Designing an antibody Fv against a single-stranded DNA-binding protein

The target is a single-stranded DNA-binding protein, or possibly one domain of it. The binding site lies mostly on strands and mixes aromatic side chains with charged ones.

Target sequence: MNAMNNFSVTGYICKDADVKNFDKAAIARFGIIIKHSERRGNETVTVSSILSLETWVKKEDTATLELLKKGKEVTVEGFFKPESYTKDGKNVMVLKNIATKVTPCVRDKKQDGPKEEKKKVSIQY

Starting Fv: VH: QVQLVESGGGVVQPGRSLRLSCAASGFSLYSGDMHWVRQAPGKGLEWVAVIFDVYDPKYYADSVKGRFTISRDNSKNTLYLQMNSLRAEDTAVYYCAREEELEFTLVYMMDIWGQGTMVTVSS VL: DIQMTQSPSTLSASVGDRVTITCRASQSVIDNLAWYQQKPGKAPKLLIYKASNLHSGVPLRFSGSGSGTEFTLTISSLQPDDFATYYCQQSYYEETFGQGTKVEIK

Backbone model:
Amino acid sequence: MNAMNNFSVTGYICKDADVKNFDKAAIARFGIIIKHSERRGNETVTVSSILSLETWVKKEDTATLELLKKGKEVTVEGFFKPESYTKDGKNVMVLKNIATKVTPCVRDKKQDGPKEEKKKVSIQY
Amino acid sequence: QVQLVESGGGVVQPGRSLRLSCAASGFSLYSGDMHWVRQAPGKGLEWVAVIFDVYDPKYYADSVKGRFTISRDNSKNTLYLQMNSLRAEDTAVYYCAREEELEFTLVYMMDIWGQGTMVTVSS
Amino acid sequence: DIQMTQSPSTLSASVGDRVTITCRASQSVIDNLAWYQQKPGKAPKLLIYKASNLHSGVPLRFSGSGSGTEFTLTISSLQPDDFATYYCQQSYYEETFGQGTKVEIK
């Protein structure tokens, strides 16, 4: 039985993934922008951070590779791969984030903006 | 300070086996992908094998596929190359090398190399 | 199998010369190309990664360019420390190296 080691995060792909190809598989390495709100006094401030990830995909899984393009909003599930070693008598820790599943994030459409179609005055929030 | 040190080279007869070791210090072998690259005397570099840090996928050059096996032991922070059915054309200096980790921008390059260990296959 | 072909195989040059080495891939490797320098009896040293980025500590006289199937390493003014053998390496597929270019003193 495996111990519990899972994460799930939603964010935007910050640039097209770096991909390396083999006969039946590819490895993709990418970053996602994660945002959260913090309260500071009477203000709410949005803070952004970048999470580095990697995933192995089967060669035929072109759908996953297309999700790893700049600007795509995705939900990533995976696990943490912590590494530790001794340097100069002290422990040093490096954390890798391994994606096991990447899915598109589906959200309600905004009722604003330049959507074509019949006249609708778009509202920017 | 990061370092890779190869050992286990020597002179062996064709058809025999040899196991090379690559001891890492200053970093974990599971923190990046590890490669073996060889160079025959007076010749250019030839990639031999890679083991990836996630799930341990392994890939080999066609010239060694089926004869060589790459592996690693986390408890000893050591990379191995098991070389079976050795041939004269396997005579080379064998290097282990590590890909550099860059934060979120991943690149595929070998920035840390060991000093190499010589393998000679002759009668 | 992807082949990497360097030219020339050997190049004689003097200190101060501009040196250009070409690497051609048998099919596109996008920009996943690195350049290495190797001196006799030493391990290779990374110079350029991702076609055009200088690795830390590499002198500014080194530069890389190209994408797809054609790549160039340039040394703008050759120094005594630059006499060595240079290899290109693609990593878009399973790694393959060019056959090397030896830069010799004229």
């Amino acid at each position: 039985m495996n111990a519990m080691n899972n994460f799930s995060v939603t964010g935007y792909i910050c640039k097209d993934a770096d991909v390396k190809n083999f006969d039946k598989a590819a490895i993709a390495r990418f970053g996602i922008i994660i945002k959260h709100s913090e309260r500071r006094g009477n203000e709410t401030v949005t803070v952004s951070s970048i999470l580095s990830l990697e995933t192995w995909v089967k060669k035929e899984d072109t759908a996953t590779l297309e999700l790893l393009k700049k600007g795509k909003e995705v939900t990533v599930e995976g696990f943490f791969k912590p590494e530790s070693y001794t340097k100069d008598g002290k422990n040093v820790m490096v954390l890798k984030n391994i994606a096991t599943k990447v899915t598109p994030c589906v959200r309600d459409k905004k009722q604003d903006g330049p959507k074509e179609e019949k006249k609708k005055v778009s509202i920017q929030y | 300070q990061v370092q890779l040190v190869e050992s286990g080279g020597g002179v062996v007869q064709p058809g025999r086996s040899l196991r090379l070791s690559c001891a890492a210090s200053g970093f974990s072998l599971y923190s990046g992908d590890m490669h073996w690259v060889r160079q025959a005397p007076g010749k250019g570099l030839e990639w031999v094998a890679v083991i990836f840090d996630v799930y341990d996928p392994k890939y080999y050059a066609d010239s060694v596929k089926g004869r060589f096996t790459i592996s690693r032991d986390n408890s000893k922070n050591t990379l191995y190359l098991q070389m079976n059915s050795l041939r004269a054309e396997d005579t080379a200096v064998y290097y282990c090398a590590r890909e550099e980790e860059l934060e979120f921008t991943l690149v595929y390059m070998m920035d840390i190399w060991g000093q190499g260990t010589m393998v000679t296959v002759s009668s | 199998d992807i082949q990497m072909t360097q030219s020339p195989s050997t190049l004689s040059a003097s200190v101060g010369d501009r040196v250009t080495i070409t690497c051609r891939a048998s099919q596109s490797v996008i920009d996943n190309l690195a350049w290495y320098q190797q001196k006799p009896g030493k391990a290779p040293k990374l110079l350029i990664y991702k076609a055009s980025n200088l690795h830390s500590g590499v002198p500014l006289r080194f530069s890389g360019s190209g994408s797809g199937t054609e790549f160039t390493l340039t040394i703008s003014s050759l120094q005594p420390d630059d006499f060595a053998t240079y290899y290109c390496q693609q990593s878009y597929y399973e790694e393959t190296f060019g056959q090397g270019t030896k830069v010799e003193i004229k």

Binder residues are marked VH (heavy chain) or VL (light chain), and numbering runs sequentially along each chain rather than following an antibody scheme. Every structure and outcome here is a computed view of the interface, not a laboratory measurement. Each mutant is made from, and compared with, the best design so far, called the parent sequence.

1. VH p.Tyr108Arg + VL p.Glu94Asp + VL p.Glu95Leu is predicted to bind worse. In the parent sequence, VH Tyr108 lies against target Asp18, Val19, Lys20 and Arg29, VL Glu94 touches target Phe22, and VL Glu95 forms a salt bridge with target Lys20. The mutant cannot be placed reliably. Adding positive charge and removing an acid near two basic residues may hurt, but no single substitution can be blamed.

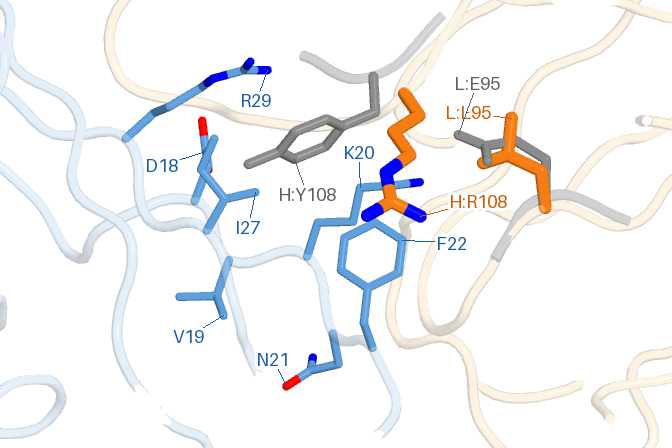
VH p.Tyr108Arg + VL p.Glu95Leu, overlaid on the parent's pose near target Asp18, Lys20 and Arg29, with old side chains gray, new ones orange and target residues blue. Dashes in these pictures mark polar contacts in a single prediction; the text counts only contacts that most of the models share.

2. With VH p.Tyr55Asn, predicted binding is essentially unchanged, and the parent sequence stays. The tyrosine rests on target Trp56 and Phe79, whereas asparagine finds no lasting partner. Contacts shift elsewhere too, and a new salt bridge from VH Lys65 to target Asp23 may offset the losses.

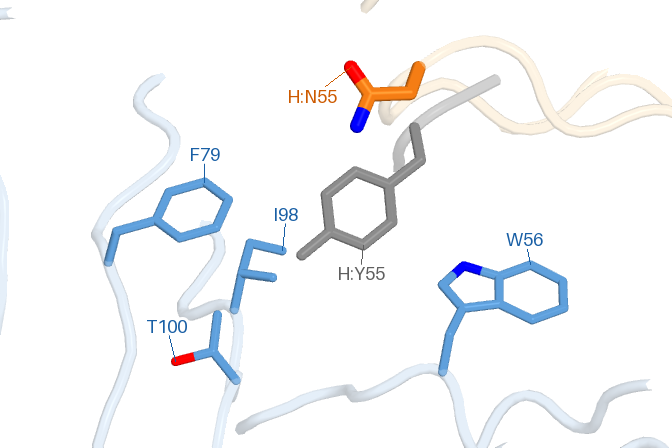
VH p.Tyr55Asn beside target Trp56 and Phe79.

3. VH p.Leu106Arg is disfavored by the calculation. The leucine sits against target Arg29 and makes a backbone hydrogen bond to target Asp18. The mutant's position is uncertain, but repulsion between neighboring arginines is a plausible cause.

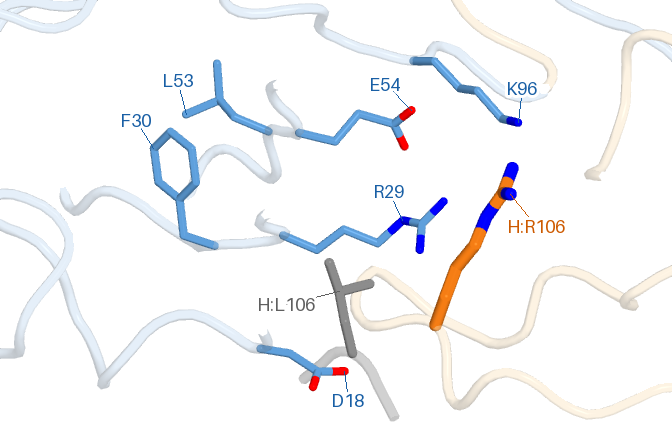
VH p.Leu106Arg near target Asp18, Arg29 and Lys96.

4. Computed binding goes down with VH p.Tyr59Val. The tyrosine contacts both Phe22 and Trp56 on the target, and no dependable arrangement emerges for the mutant. Valine is probably too short to replace a broad ring against these aromatics.

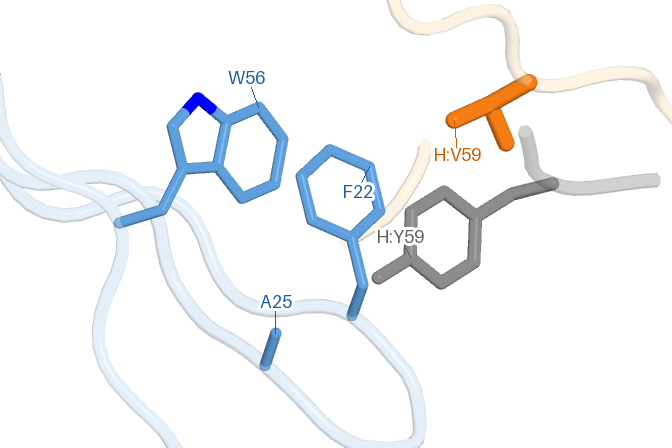
VH p.Tyr59Val with target Phe22, Ala25 and Trp56.

5. VH p.Gly26Arg + VH p.Ser31Leu + VH p.Tyr59Asn is predicted to bind worse. VH Gly26 and Ser31 only graze the target in the parent sequence, and the mutant's contacts are unresolved. Losing the VH Tyr59 ring would fit the previous result, although the other substitutions may contribute.

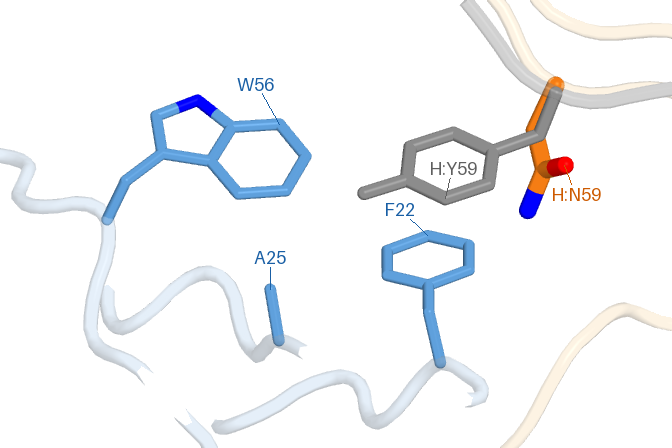
VH p.Tyr59Asn next to target Phe22 and Trp56.

6. With VH p.Gly26Glu, predicted binding is improved, and this mutant becomes the parent sequence. Glycine brushes target Lys87, while glutamate lightly touches both that lysine and target Tyr85. An acid near a lysine may offer some attraction, but contacts this faint do not establish the cause.

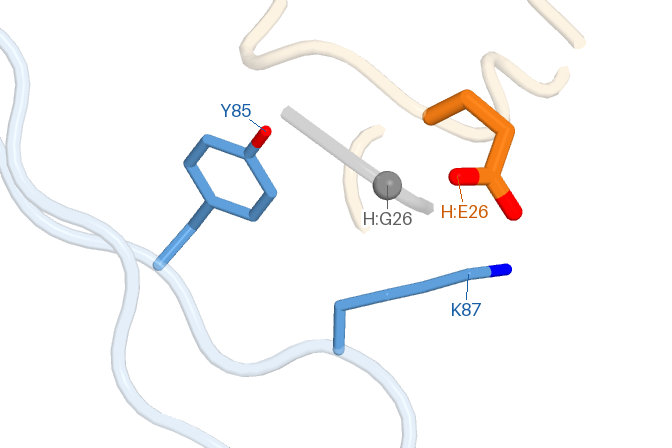
VH p.Gly26Glu near target Tyr85 and Lys87.

7. VH p.Val50Pro + VH p.Thr105Ile + VL p.Tyr93Phe is strongly disfavored by the calculation. Beforehand, VH Val50 touches target Phe22, VH Thr105 makes a backbone hydrogen bond to target Lys15, and VL Tyr93 leans on target Asn21. Afterward, there is no trustworthy pose. Proline could distort the start of the second VH binding loop, though its effect is not isolated.

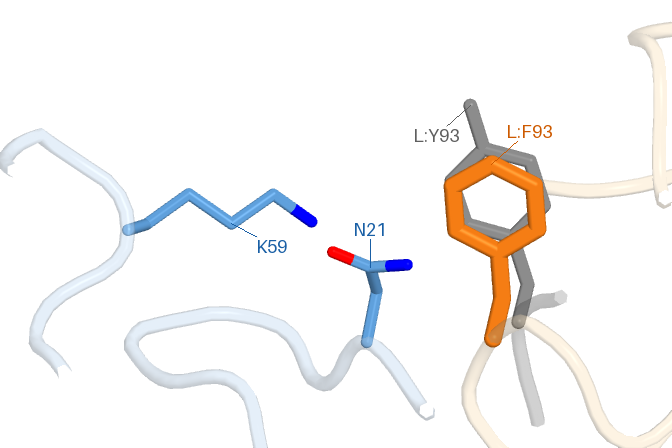
VL p.Tyr93Phe with target Asn21 and Lys59.

8. VH p.Tyr108Thr leaves predicted binding about the same and is not kept. In the current parent sequence, the tyrosine rests against target Arg29, and threonine does likewise. A large ring seems unnecessary here.

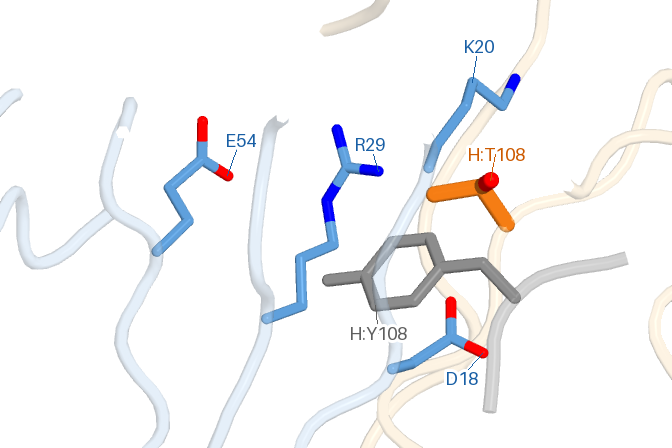
VH p.Tyr108Thr among target Asp18, Lys20 and Arg29.

9. Computed binding goes down sharply with VH p.Phe52Val + VH p.Tyr59Phe + VL p.Tyr92Asn. In the parent sequence, VH Phe52 nestles against target Phe22, Ile27 and Trp56, VH Tyr59 shares that patch, and VL Tyr92 hydrogen-bonds through its backbone to target Asn21. The mutant has no well-defined placement. Shrinking VH Phe52 could leave a hydrophobic gap, but the three effects are entangled.

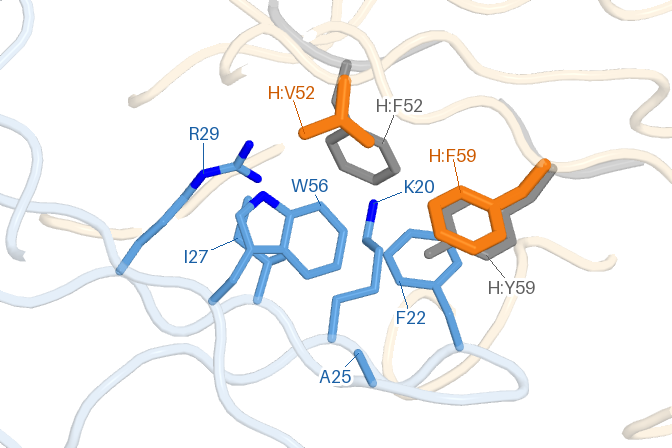
VH p.Phe52Val + VH p.Tyr59Phe facing target Phe22, Ile27 and Trp56.

10. VH p.Phe52Met is predicted to bind far worse. This time the ring facing target Phe22, Ile27 and Trp56 is the only thing changed, and again the complex cannot be modelled with confidence. Methionine is also hydrophobic, so the patch appears to need phenylalanine's flat, rigid shape.

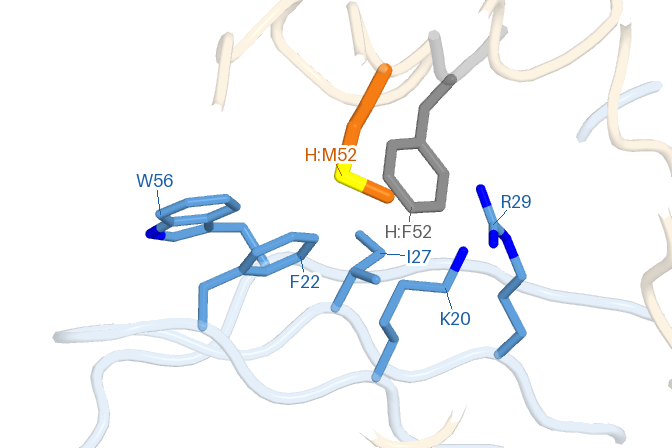
VH p.Phe52Met beside target Phe22, Ile27 and Trp56.

11. With VL p.Tyr92Val, predicted binding is roughly unchanged, so the parent sequence stands. Valine gives up the ring's packing against target Asn21 but keeps the backbone hydrogen bonds to it. The main chain probably matters more than the side chain here.

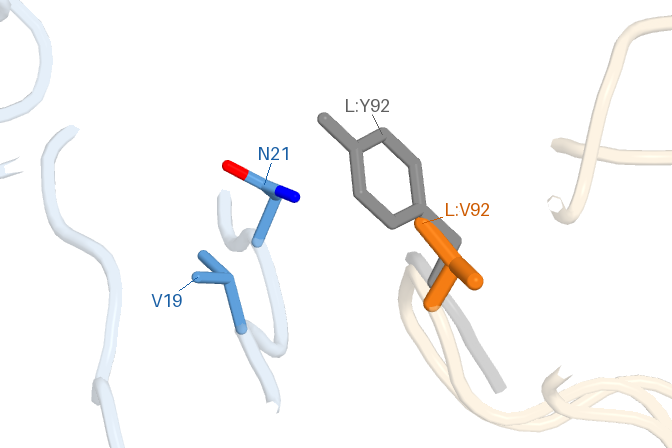
VL p.Tyr92Val alongside target Val19 and Asn21.

12. VL p.Ser91Tyr is predicted to bind far better and is carried forward. Serine skims target Val19 and Lys20, and tyrosine adds only a faint touch on target Asp18, which hardly explains the gain. Elsewhere, VH Tyr30 gains a backbone hydrogen bond to target Lys81, VH Ser31 meets target Glu83, and VH Asp33 forms a salt bridge with target Lys96. The larger side chain may act indirectly, adjusting how the whole Fv sits.

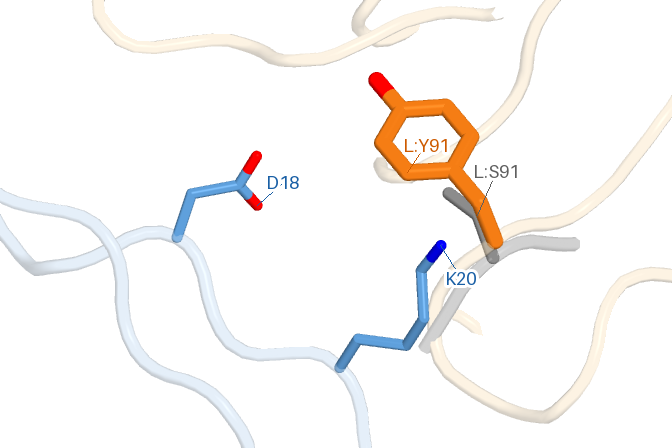
VL p.Ser91Tyr near target Asp18 and Lys20.

13. For VH p.Glu99Tyr + VH p.Tyr108Trp + VL p.Asn32Phe, predicted binding is reduced. VH Glu99's salt bridges with target Lys20 and Arg29 give way to simple packing against the lysine. VL Asn32's hydrogen bonds to target Asp18 and the Val19 backbone likewise become packing against the aspartate. VH Trp108 adds contact with target Asp18, but the new rings together apparently fail to repay the lost polar interactions.

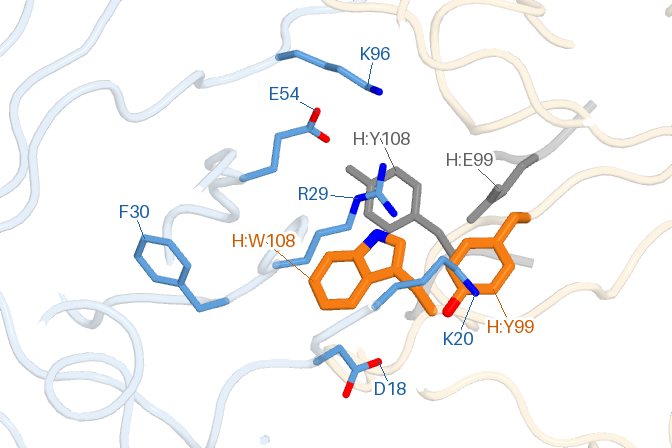
VH p.Glu99Tyr + VH p.Tyr108Trp with target Asp18, Lys20 and Arg29.

14. VH p.Ser28Leu + VH p.Tyr108His + VL p.Tyr93His is predicted to bind far worse. Leucine still touches target Tyr85 but cannot make the serine's hydrogen bond to target Glu83. Both histidines keep their partners, target Arg29 and Asn21 respectively. The links from VH Tyr30 to target Lys81 and from VH Asp33 to target Lys96 also disappear, so several polar losses may be adding up.

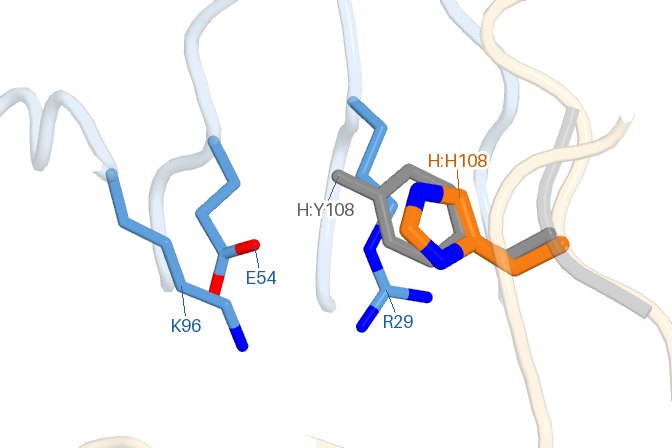
VH p.Tyr108His near target Arg29, Glu54 and Lys96.

15. Computed binding goes up with VH p.Phe27Leu + VH p.Val107Thr + VL p.Glu94Ser, and all three enter the parent sequence. VL Ser94 keeps the contact with target Phe22 and adds a backbone-to-backbone hydrogen bond with target Asn21, while neighboring VL Tyr93 now reaches target Phe22 and Asp23. VH Leu27 touches target Tyr85 less than phenylalanine does, and VH position 107 remains peripheral. A closer fit of the VL loop may explain the gain, though no substitution is tested alone.

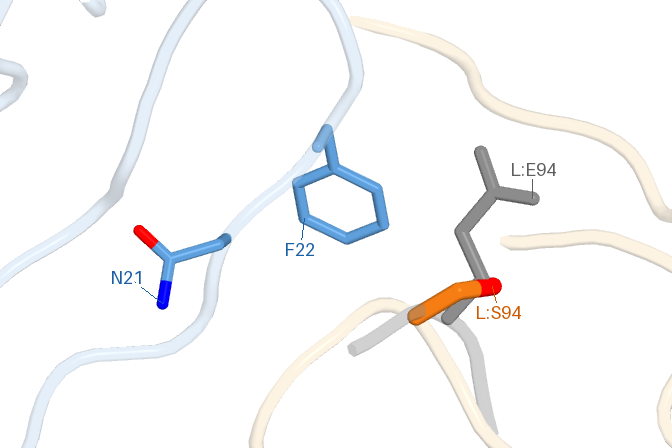
VL p.Glu94Ser beside target Asn21 and Phe22.

16. VH p.Tyr55Pro is strongly disfavored by the calculation. Proline still touches target Trp56 but loses target Phe79, and more distant contacts go too, including the salt bridge from VL Lys50 to target Asp18. Since asparagine is tolerated here in an earlier parent sequence, proline's constrained backbone is a likelier cause than the missing aromatic ring.

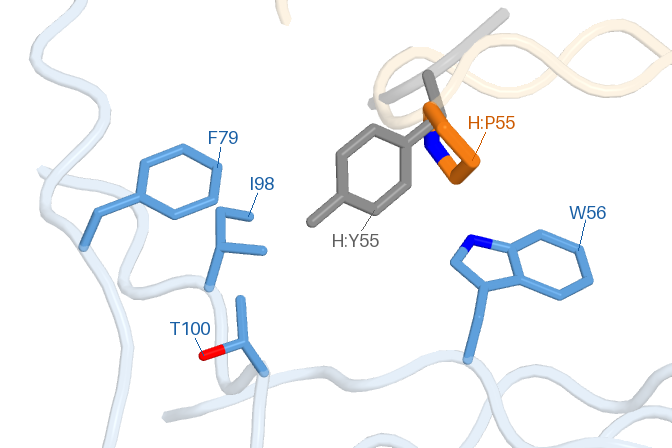
VH p.Tyr55Pro with target Trp56 and Phe79.

The best design overall is mutant 15, which is predicted to bind far better than the starting Fv and has a confidently modelled interface. It carries VH p.Gly26Glu + VH p.Phe27Leu + VH p.Val107Thr + VL p.Ser91Tyr + VL p.Glu94Ser.

Final Fv: VH: QVQLVESGGGVVQPGRSLRLSCAASELSLYSGDMHWVRQAPGKGLEWVAVIFDVYDPKYYADSVKGRFTISRDNSKNTLYLQMNSLRAEDTAVYYCAREEELEFTLTYMMDIWGQGTMVTVSS VL: DIQMTQSPSTLSASVGDRVTITCRASQSVIDNLAWYQQKPGKAPKLLIYKASNLHSGVPLRFSGSGSGTEFTLTISSLQPDDFATYYCQQYYYSETFGQGTKVEIK

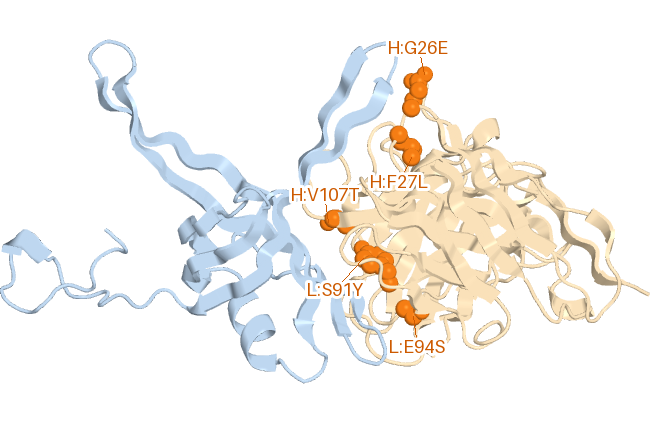
The final complex, with the target pale blue, the binder pale orange and side chains that differ from the start as orange spheres.

Against this target, the predictions favor aromatic rings on the patch around target Phe22 and Trp56, supplied by VH Phe52 and Tyr59. Around target Lys20 and Arg29, the favored designs keep the acids VH Asp33, VH Glu99 and VL Glu95, with the uncharged VH Leu106 nearby. They also retain small hydrogen-bonding residues, VH Ser28 for target Glu83 and VL Asn32 for target Asp18, and pair the backbone of VL positions 92 and 94 with target Asn21, although these polar contacts are not tested individually.

Tyrosine at VL 91 and glutamate at VH 26 each improve predicted binding on their own, despite little direct contact when introduced. VH 55, VH 108 and VL 92 each tolerate at least one smaller side chain. The predictions argue against removing the ring at VH 52 or 59, placing arginine at VH 106 or proline at VH 55, and, more tentatively, trading salt bridges and hydrogen bonds for hydrophobic bulk.